Designing a minibinder against leucine-rich repeat and coiled-coil domain-containing protein 1

The target was leucine-rich repeat and coiled-coil domain-containing protein 1.

Target sequence: GVPTTQTPARKPHRSDPLPPPATRPETSALRISELSLDSTLHAINLHCNNISKIEAIDHIWNLRHLDLSSNQITQIEGLDTLTKLCTLNLSCNLITKIEGLEALINLTRLNLSYNHINDLSGLMPLHGIKHKLRYLDLHSNCIDSIHHLLQCLVGLHFLTNLILEKNGEDNPVCRIP

Starting binder: SFEEEFVEELREELRKKFPDEEEVERIFRLIKMLLKSGPKEEREEFGKKIIEALGEVFDFFFK

Structure prediction before any mutation:
């Protein structure tokens, strides 16, 4: 995989295709800090780029859409300035706990599917009416406690779509022992 | 049927915790999403575990 950036600072149309991924040499894992990302970007697609660390995007404060799916990310961090972020895709990474999302007051769609998450406590700072999360995809993770799951979800005031299972890809909590 | 009995029991428990019917419906929707993701053959037992956990969770949040 190779990084893909949107150069034009315009609102994506629903029919607009994303730029195709560019090919990157297999000399090292991509470090986002090696990219000269324009601070005016509204959307960044870094799908499938062997990224292990979220970094060097704190200056892109108007960012609305961020795709970091299919990488090797272990920690949700480096997002504190992205208060306009609406969609975040972190599916297919190596994340074990939800964290680092408290500043994302405009986030409406979060994809965390295909990770190793069993600790959802980082959703609790998102409780109440200040955060606008509506869609949460958690299928194919390691969630194993009904109590923990309810505790972390019950305060997500605007949540309307929750995915814990999709096409048989579920969580341990979805299976009765 | 189990589903009809579960729905009535759930609504009664939620009304004890939330006077606002809008909040009752919101939590009810969450629980239905959770129930949908559980095993089909043992849905009644899964639902009982959800109700039990819900009581404990609400005591934690609304003491």
């Amino acid at each position: 995989g190779v990084p893909t950036t949107q150069t034009p600072a315009r609102k994506p149309h629903r029919s607009d295709p994303l730029p195709p991924p560019a090919t990157r040499p297999e000399t090292s894992a991509l470090r986002i800090s090696e990219l000269s990302l324009d601070s005016t970007l509204h959307a960044i697609n870094l799908h499938c780029n062997n990224i292990s660390k979220i970094e060097a995007i704190d200056h892109i404060w108007n960012l609305r859409h961020l795709d970091l799916s299919s990488n090797q990310i272990t920690q949700i961090e480096g997002l504190d300035t992205l208060t306009k972020l609406c969609t975040l895709n972190l599916s297919c990474n190596l994340i074990t706990k939800i964290e680092g999302l408290e500043a994302l007051i405009n986030l409406t769609r979060l994809n965390l599917s295909y990770n190793h998450i069993n600790d959802l406590s980082g959703l609790m700072p998102l409780h109440g009416i200040k955060h606008k999360l509506r869609y949460l995809d958690l299928h194919s993770n390691c969630i194993d406690s009904i109590h923990h799951l309810l505790q972390c979800l019950v305060g997500l005031h605007f949540l309307t779509n929750l995915i814990l299972e999709k096409n048989g890809e579920d969580n341990p909590v979805c299976r009765i022992p | 049927s189990f589903e009809e009995e579960f729905v009535e029991e759930l609504r009664e428990e939620l009304r004890k915790k939330f006077p606002d019917e809008e909040e009752v419906e919101r939590i009810f929707r969450l629980i239905k999403m959770l129930l949908k993701s559980g095993p089909k053959e043992e849905r009644e037992e899964f639902g009982k575990k959800i109700i039990e956990a819900l009581g404990e969770v609400f005591d934690f949040f609304f003491k």

All structures were predicted, and each effect came from comparing modelled interfaces rather than from measurement.

Round 1 tried L30Y/S37D/L54F on the starting binder. L30 had rested on target L153 and V154, S37 on target L164, and L54 had grazed target L150. The variant was expected to be a much weaker binder. It could not be placed reliably, so contacts offered no explanation.

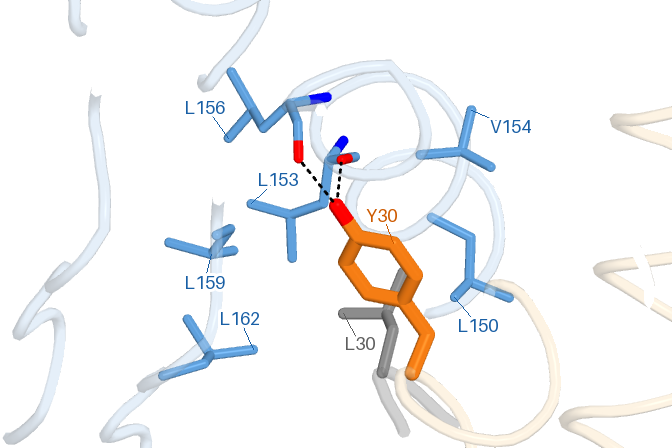
L30Y near target L153 and V154, with the old side chain gray, the new one orange and target residues blue. Only one of the repeated predictions is pictured each time, with dashes for its possible hydrogen bonds; the text counts only contacts that most of the models share.

Round 2 made L34N/L54W/F61V. L34 had touched target L149 and L150, and F61 target V154. Much weaker binding was predicted. No dependable pose emerged, though polar asparagine plausibly suited the target's leucines poorly.

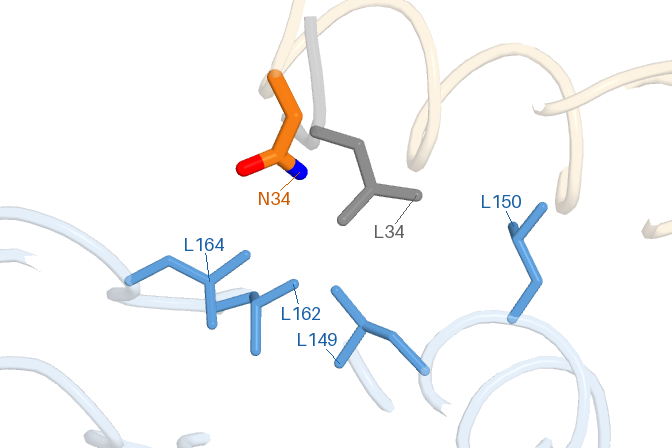
L34N, overlaid on the earlier pose, near target L149 and L150.

Round 3 tested F46L/K49W/L54I, where F46 and K49 had both contacted target I146. This too was expected to be a much weaker binder. Its placement was uncertain, leaving the cause unknown.

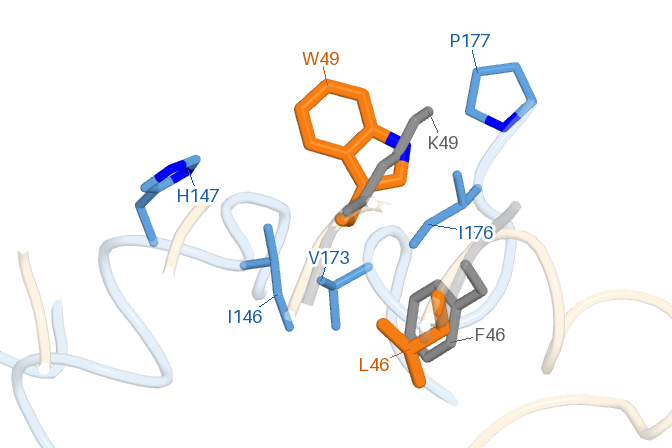
K49W and F46L near target I146 and I176.

Round 4 introduced E23P/R26K/F46Y. R26 had hydrogen-bonded to the target's V154 backbone and leaned on its H157. The prediction was a weaker binder. Y46 bonded to the backbone of target V173, but K26 lacked arginine's bond, a loss that may have outweighed the gain.

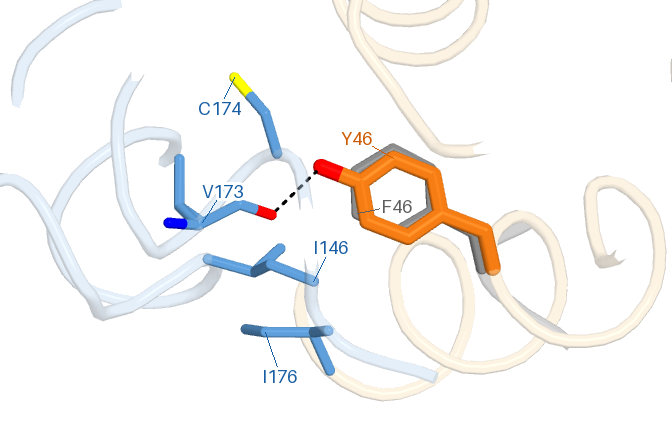
F46Y near target V173 and I176.

Round 5 tried S37A/E56D/F58M, at positions touching target L164, H147 and V154, respectively. Predicted binding was about the same, and the starting design remained the current lead. A37 kept its contact, D56 hydrogen-bonded to target H147 and M58 disengaged, perhaps an even trade.

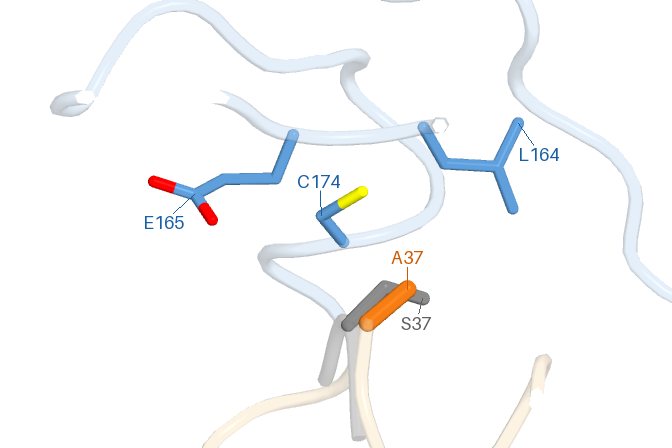
S37A near target L164.

Round 6 made M33Q/A53E/F61R. M33 had lain along target T160, N161 and L162, with A53 against target H147 and F61 against target V154. Expected to be a stronger binder, the variant became the current lead. Q33 hydrogen-bonded to the target backbone at T160 and L162, and E53 to target H147, while R61 made no lasting contact. Satisfying these polar groups probably helped, since glutamine's amide can both donate and accept hydrogen bonds and glutamate pairs well with histidine.

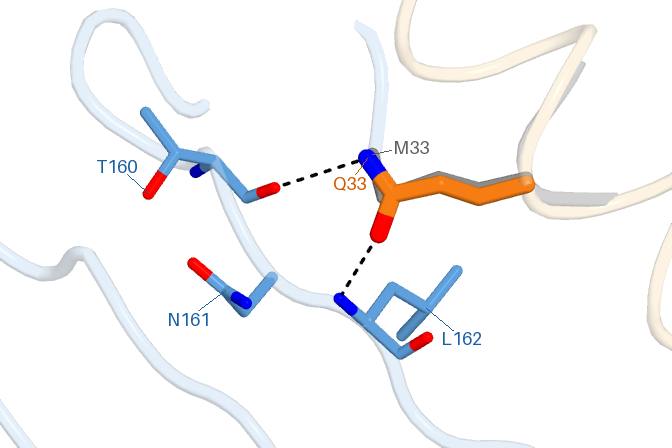
M33Q beside target T160, N161 and L162.

Round 7 tested R26T/L34I/F46M. R26 had bonded to target V154, L34 had touched target L149 and L150, and F46 had only skimmed the surface. A weaker binder than the current lead was predicted. T26 bonded to the backbone of target H157 instead, and I34 exchanged target L150 for I146. Either shift might have been costly.

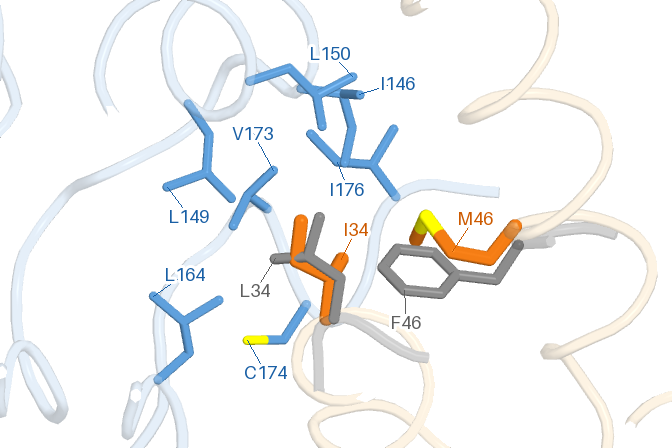
L34I and F46M near target I146, L149 and L150.

Round 8 introduced E13L/G38A/E42Q. E13 had lacked a stable contact, while G38 and E42 had brushed target C174 and P177, respectively. The result was expected to be a stronger binder and was carried forward. The new side chains scarcely engaged the target, but binder L34 now reached target L162 and binder L54 met target L150. Other contacts lapsed, so an indirect benefit was only a possibility.

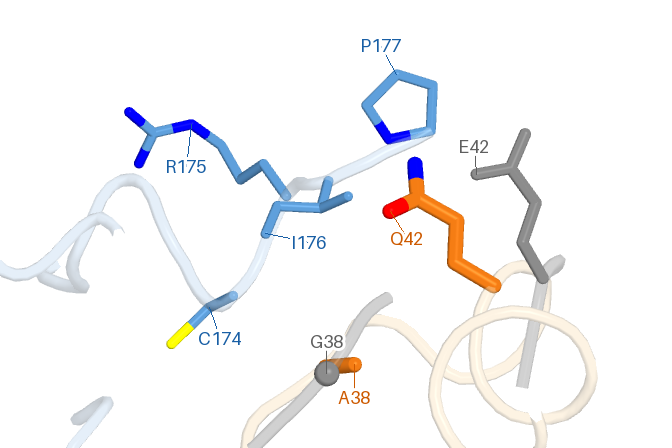
E42Q and G38A near target C174 through P177.

Round 9 tried Q33M/L54I/V57A. Q33 had supplied two backbone bonds, L54 had touched target L150, and V57 had covered target H147, L150 and Q151. Predicted binding fell sharply. M33 made contact without hydrogen bonds, I54 and A57 hardly reached the target, and binder R26 and E53 each lost a bond. Both polar and nonpolar losses probably mattered.

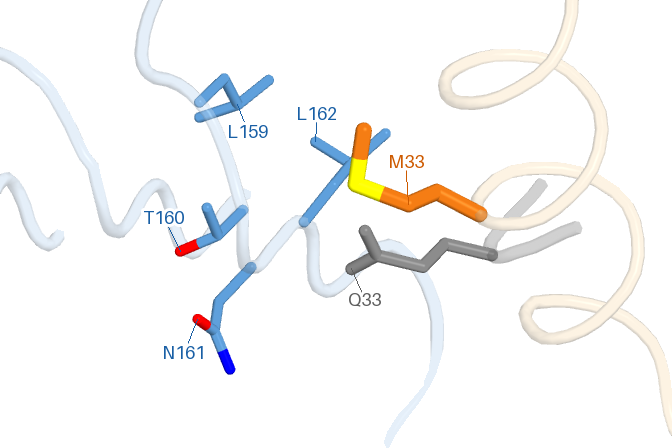
Q33M beside target L159 through L162.

Round 10 made Q33F/P39K/E53L. Q33 and E53 had carried the bonds gained in round 6, and P39 had grazed target C174. This was expected to be a much weaker binder. F33 and L53 still met their target patches, but neither side chain could hydrogen-bond. A new backbone bond between K39 and target C174 apparently could not compensate.

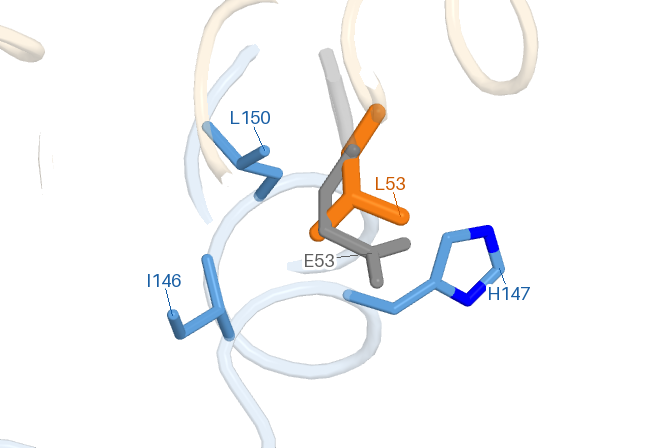
E53L near target I146, H147 and L150.

Round 11 tested Q33M/P39N/V57A, again replacing the backbone-bonding glutamine and the valine on the target helix. Once more, a much weaker binder was predicted. The glutamine's bonds and most of the valine's packing vanished, as did the bond from binder E53 to target H147. The resemblance to round 9 implicated the two shared substitutions without separating them.

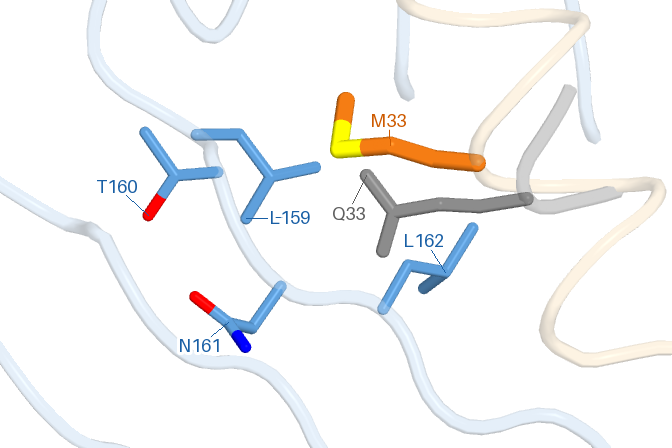
Q33M near target L159 and T160.

Round 12 introduced V7A/L30I/F46M. V7 had made no regular contact, L30 had sat on target L153 and V154, and F46 on target I146. The variant was expected to be a stronger binder and became the current lead. I30 lay along target L159 through L162, and M46 met target C174 and I176. Binder R26 added a bond to the backbone of target H157. Branched isoleucine may have helped the second helix settle, although its effect was not isolated.

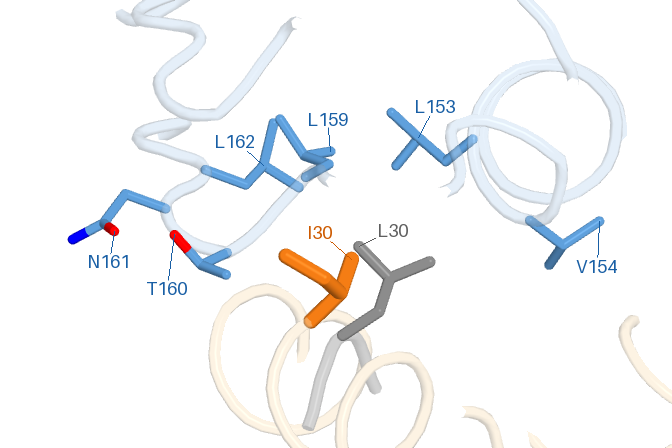
L30I among target L153, V154 and L159 through L162.

Round 13 tried E23V/L34I/E56K. L34 had contacted target L149 and L164, while the glutamates had only brushed the target. Essentially unchanged binding was predicted, and the current lead stayed. I34 added target L162, a gain that was perhaps small or offset by the other substitutions.

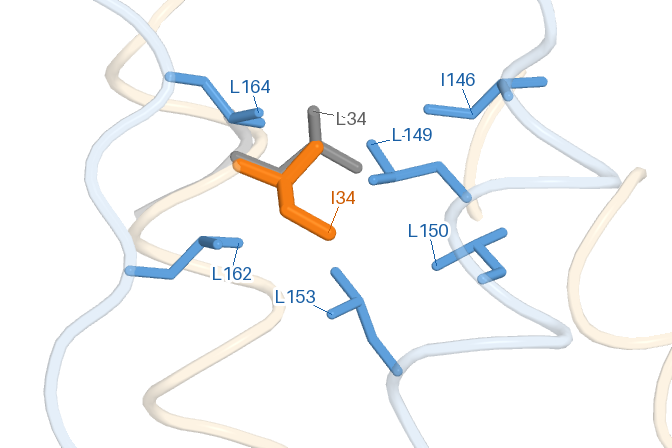
L34I near target L149, L162 and L164.

Round 14 made P19K/L34I/F58L. Only L34 had consistently touched the target, at L149 and L164. This combination was expected to be a stronger binder and was kept. I34 again added target L162, while K19 and L58 formed no lasting contacts. Because round 13 showed the same gain without benefit, contacts did not explain the improvement.

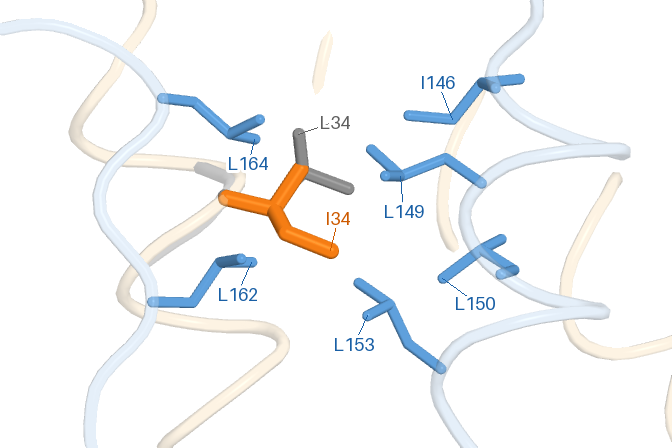
L34I among target L149, L150, L162 and L164.

Round 15 tested R26Y/S37I/R61W. R26 had bonded to the target backbone at V154, L156 and H157, while S37 had touched target C174 and R61 target V154. The prediction was a much weaker binder. Y26 retained only the bond to target V154, and binder I30 and I31 lost contacts, although I37 gained some. Tyrosine's single hydroxyl probably could not replace arginine's several donors.

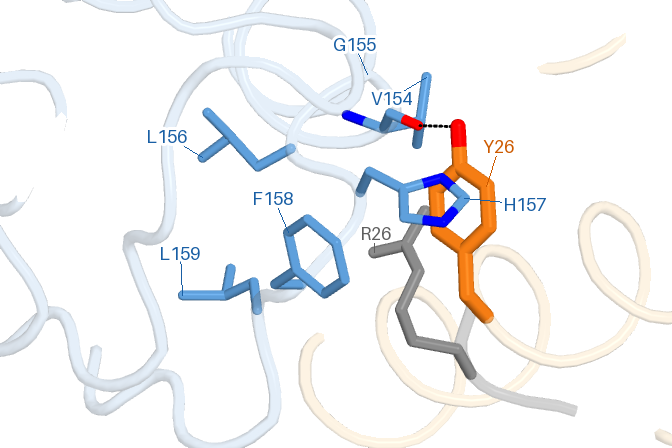
R26Y beside target V154 through L159.

Round 16 introduced E45R/E53M/L54I. E53 had hydrogen-bonded to target H147, whereas E45 and L54 had made only glancing contacts. The variant was expected to be a weaker binder. R45 bonded to the backbone of target P177, and M53 reached target L150 but lost the histidine bond. As in round 10, extra packing seemed a poor replacement for it.

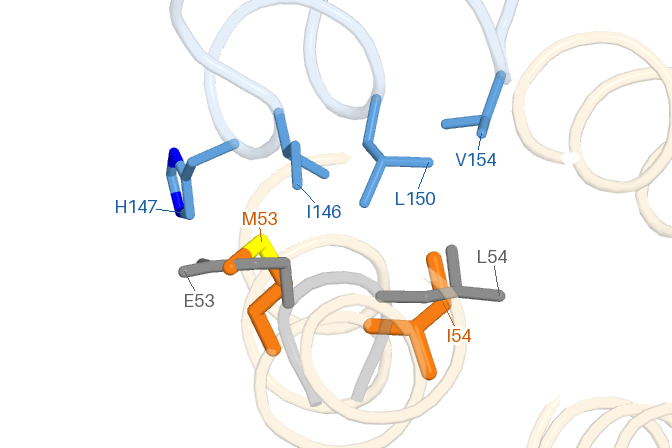
E53M and L54I near target H147 and L150.

The best design came from round 14 and retained the substitutions of rounds 6, 8 and 12. Its interface was confidently modelled, and it was expected to be a much stronger binder than the start.

Final binder: SFEEEFAEELRELLRKKFKDEEEVERIFRIIKQILKSAPKEQREEMGKKIIEELGEVLDFRFK

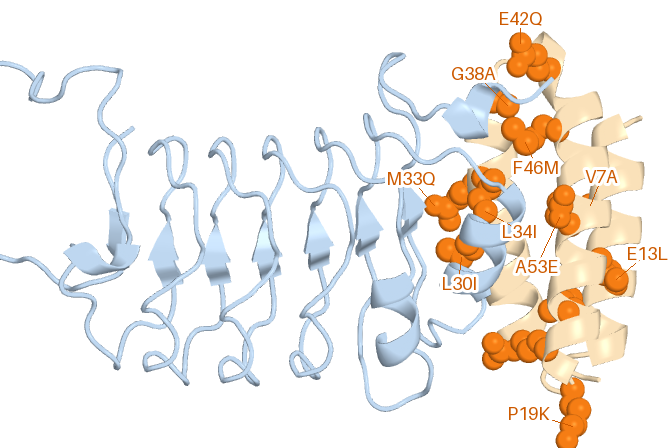
The final complex, with the target pale blue, the binder pale orange and side chains differing from the start as orange spheres.

Overall, the predictions favored three polar anchors on the binder: R26 for the target backbone at V154, L156 and H157, Q33 for the target backbone at T160 and L162, and E53 for target H147. Among these they favored medium-sized nonpolar side chains, with I30 and I34 around target L162, I31 and V57 on target L150, and M46 against target I146 and C174.

The predictions disfavored variants that replaced an anchor, shrank binder V57 to alanine, or put asparagine at binder position 34 or aromatics at 30 or 54. Every variant that altered binder L54 was also predicted to be weaker. Since substitutions always came in groups, these preferences remained inferences about individual positions.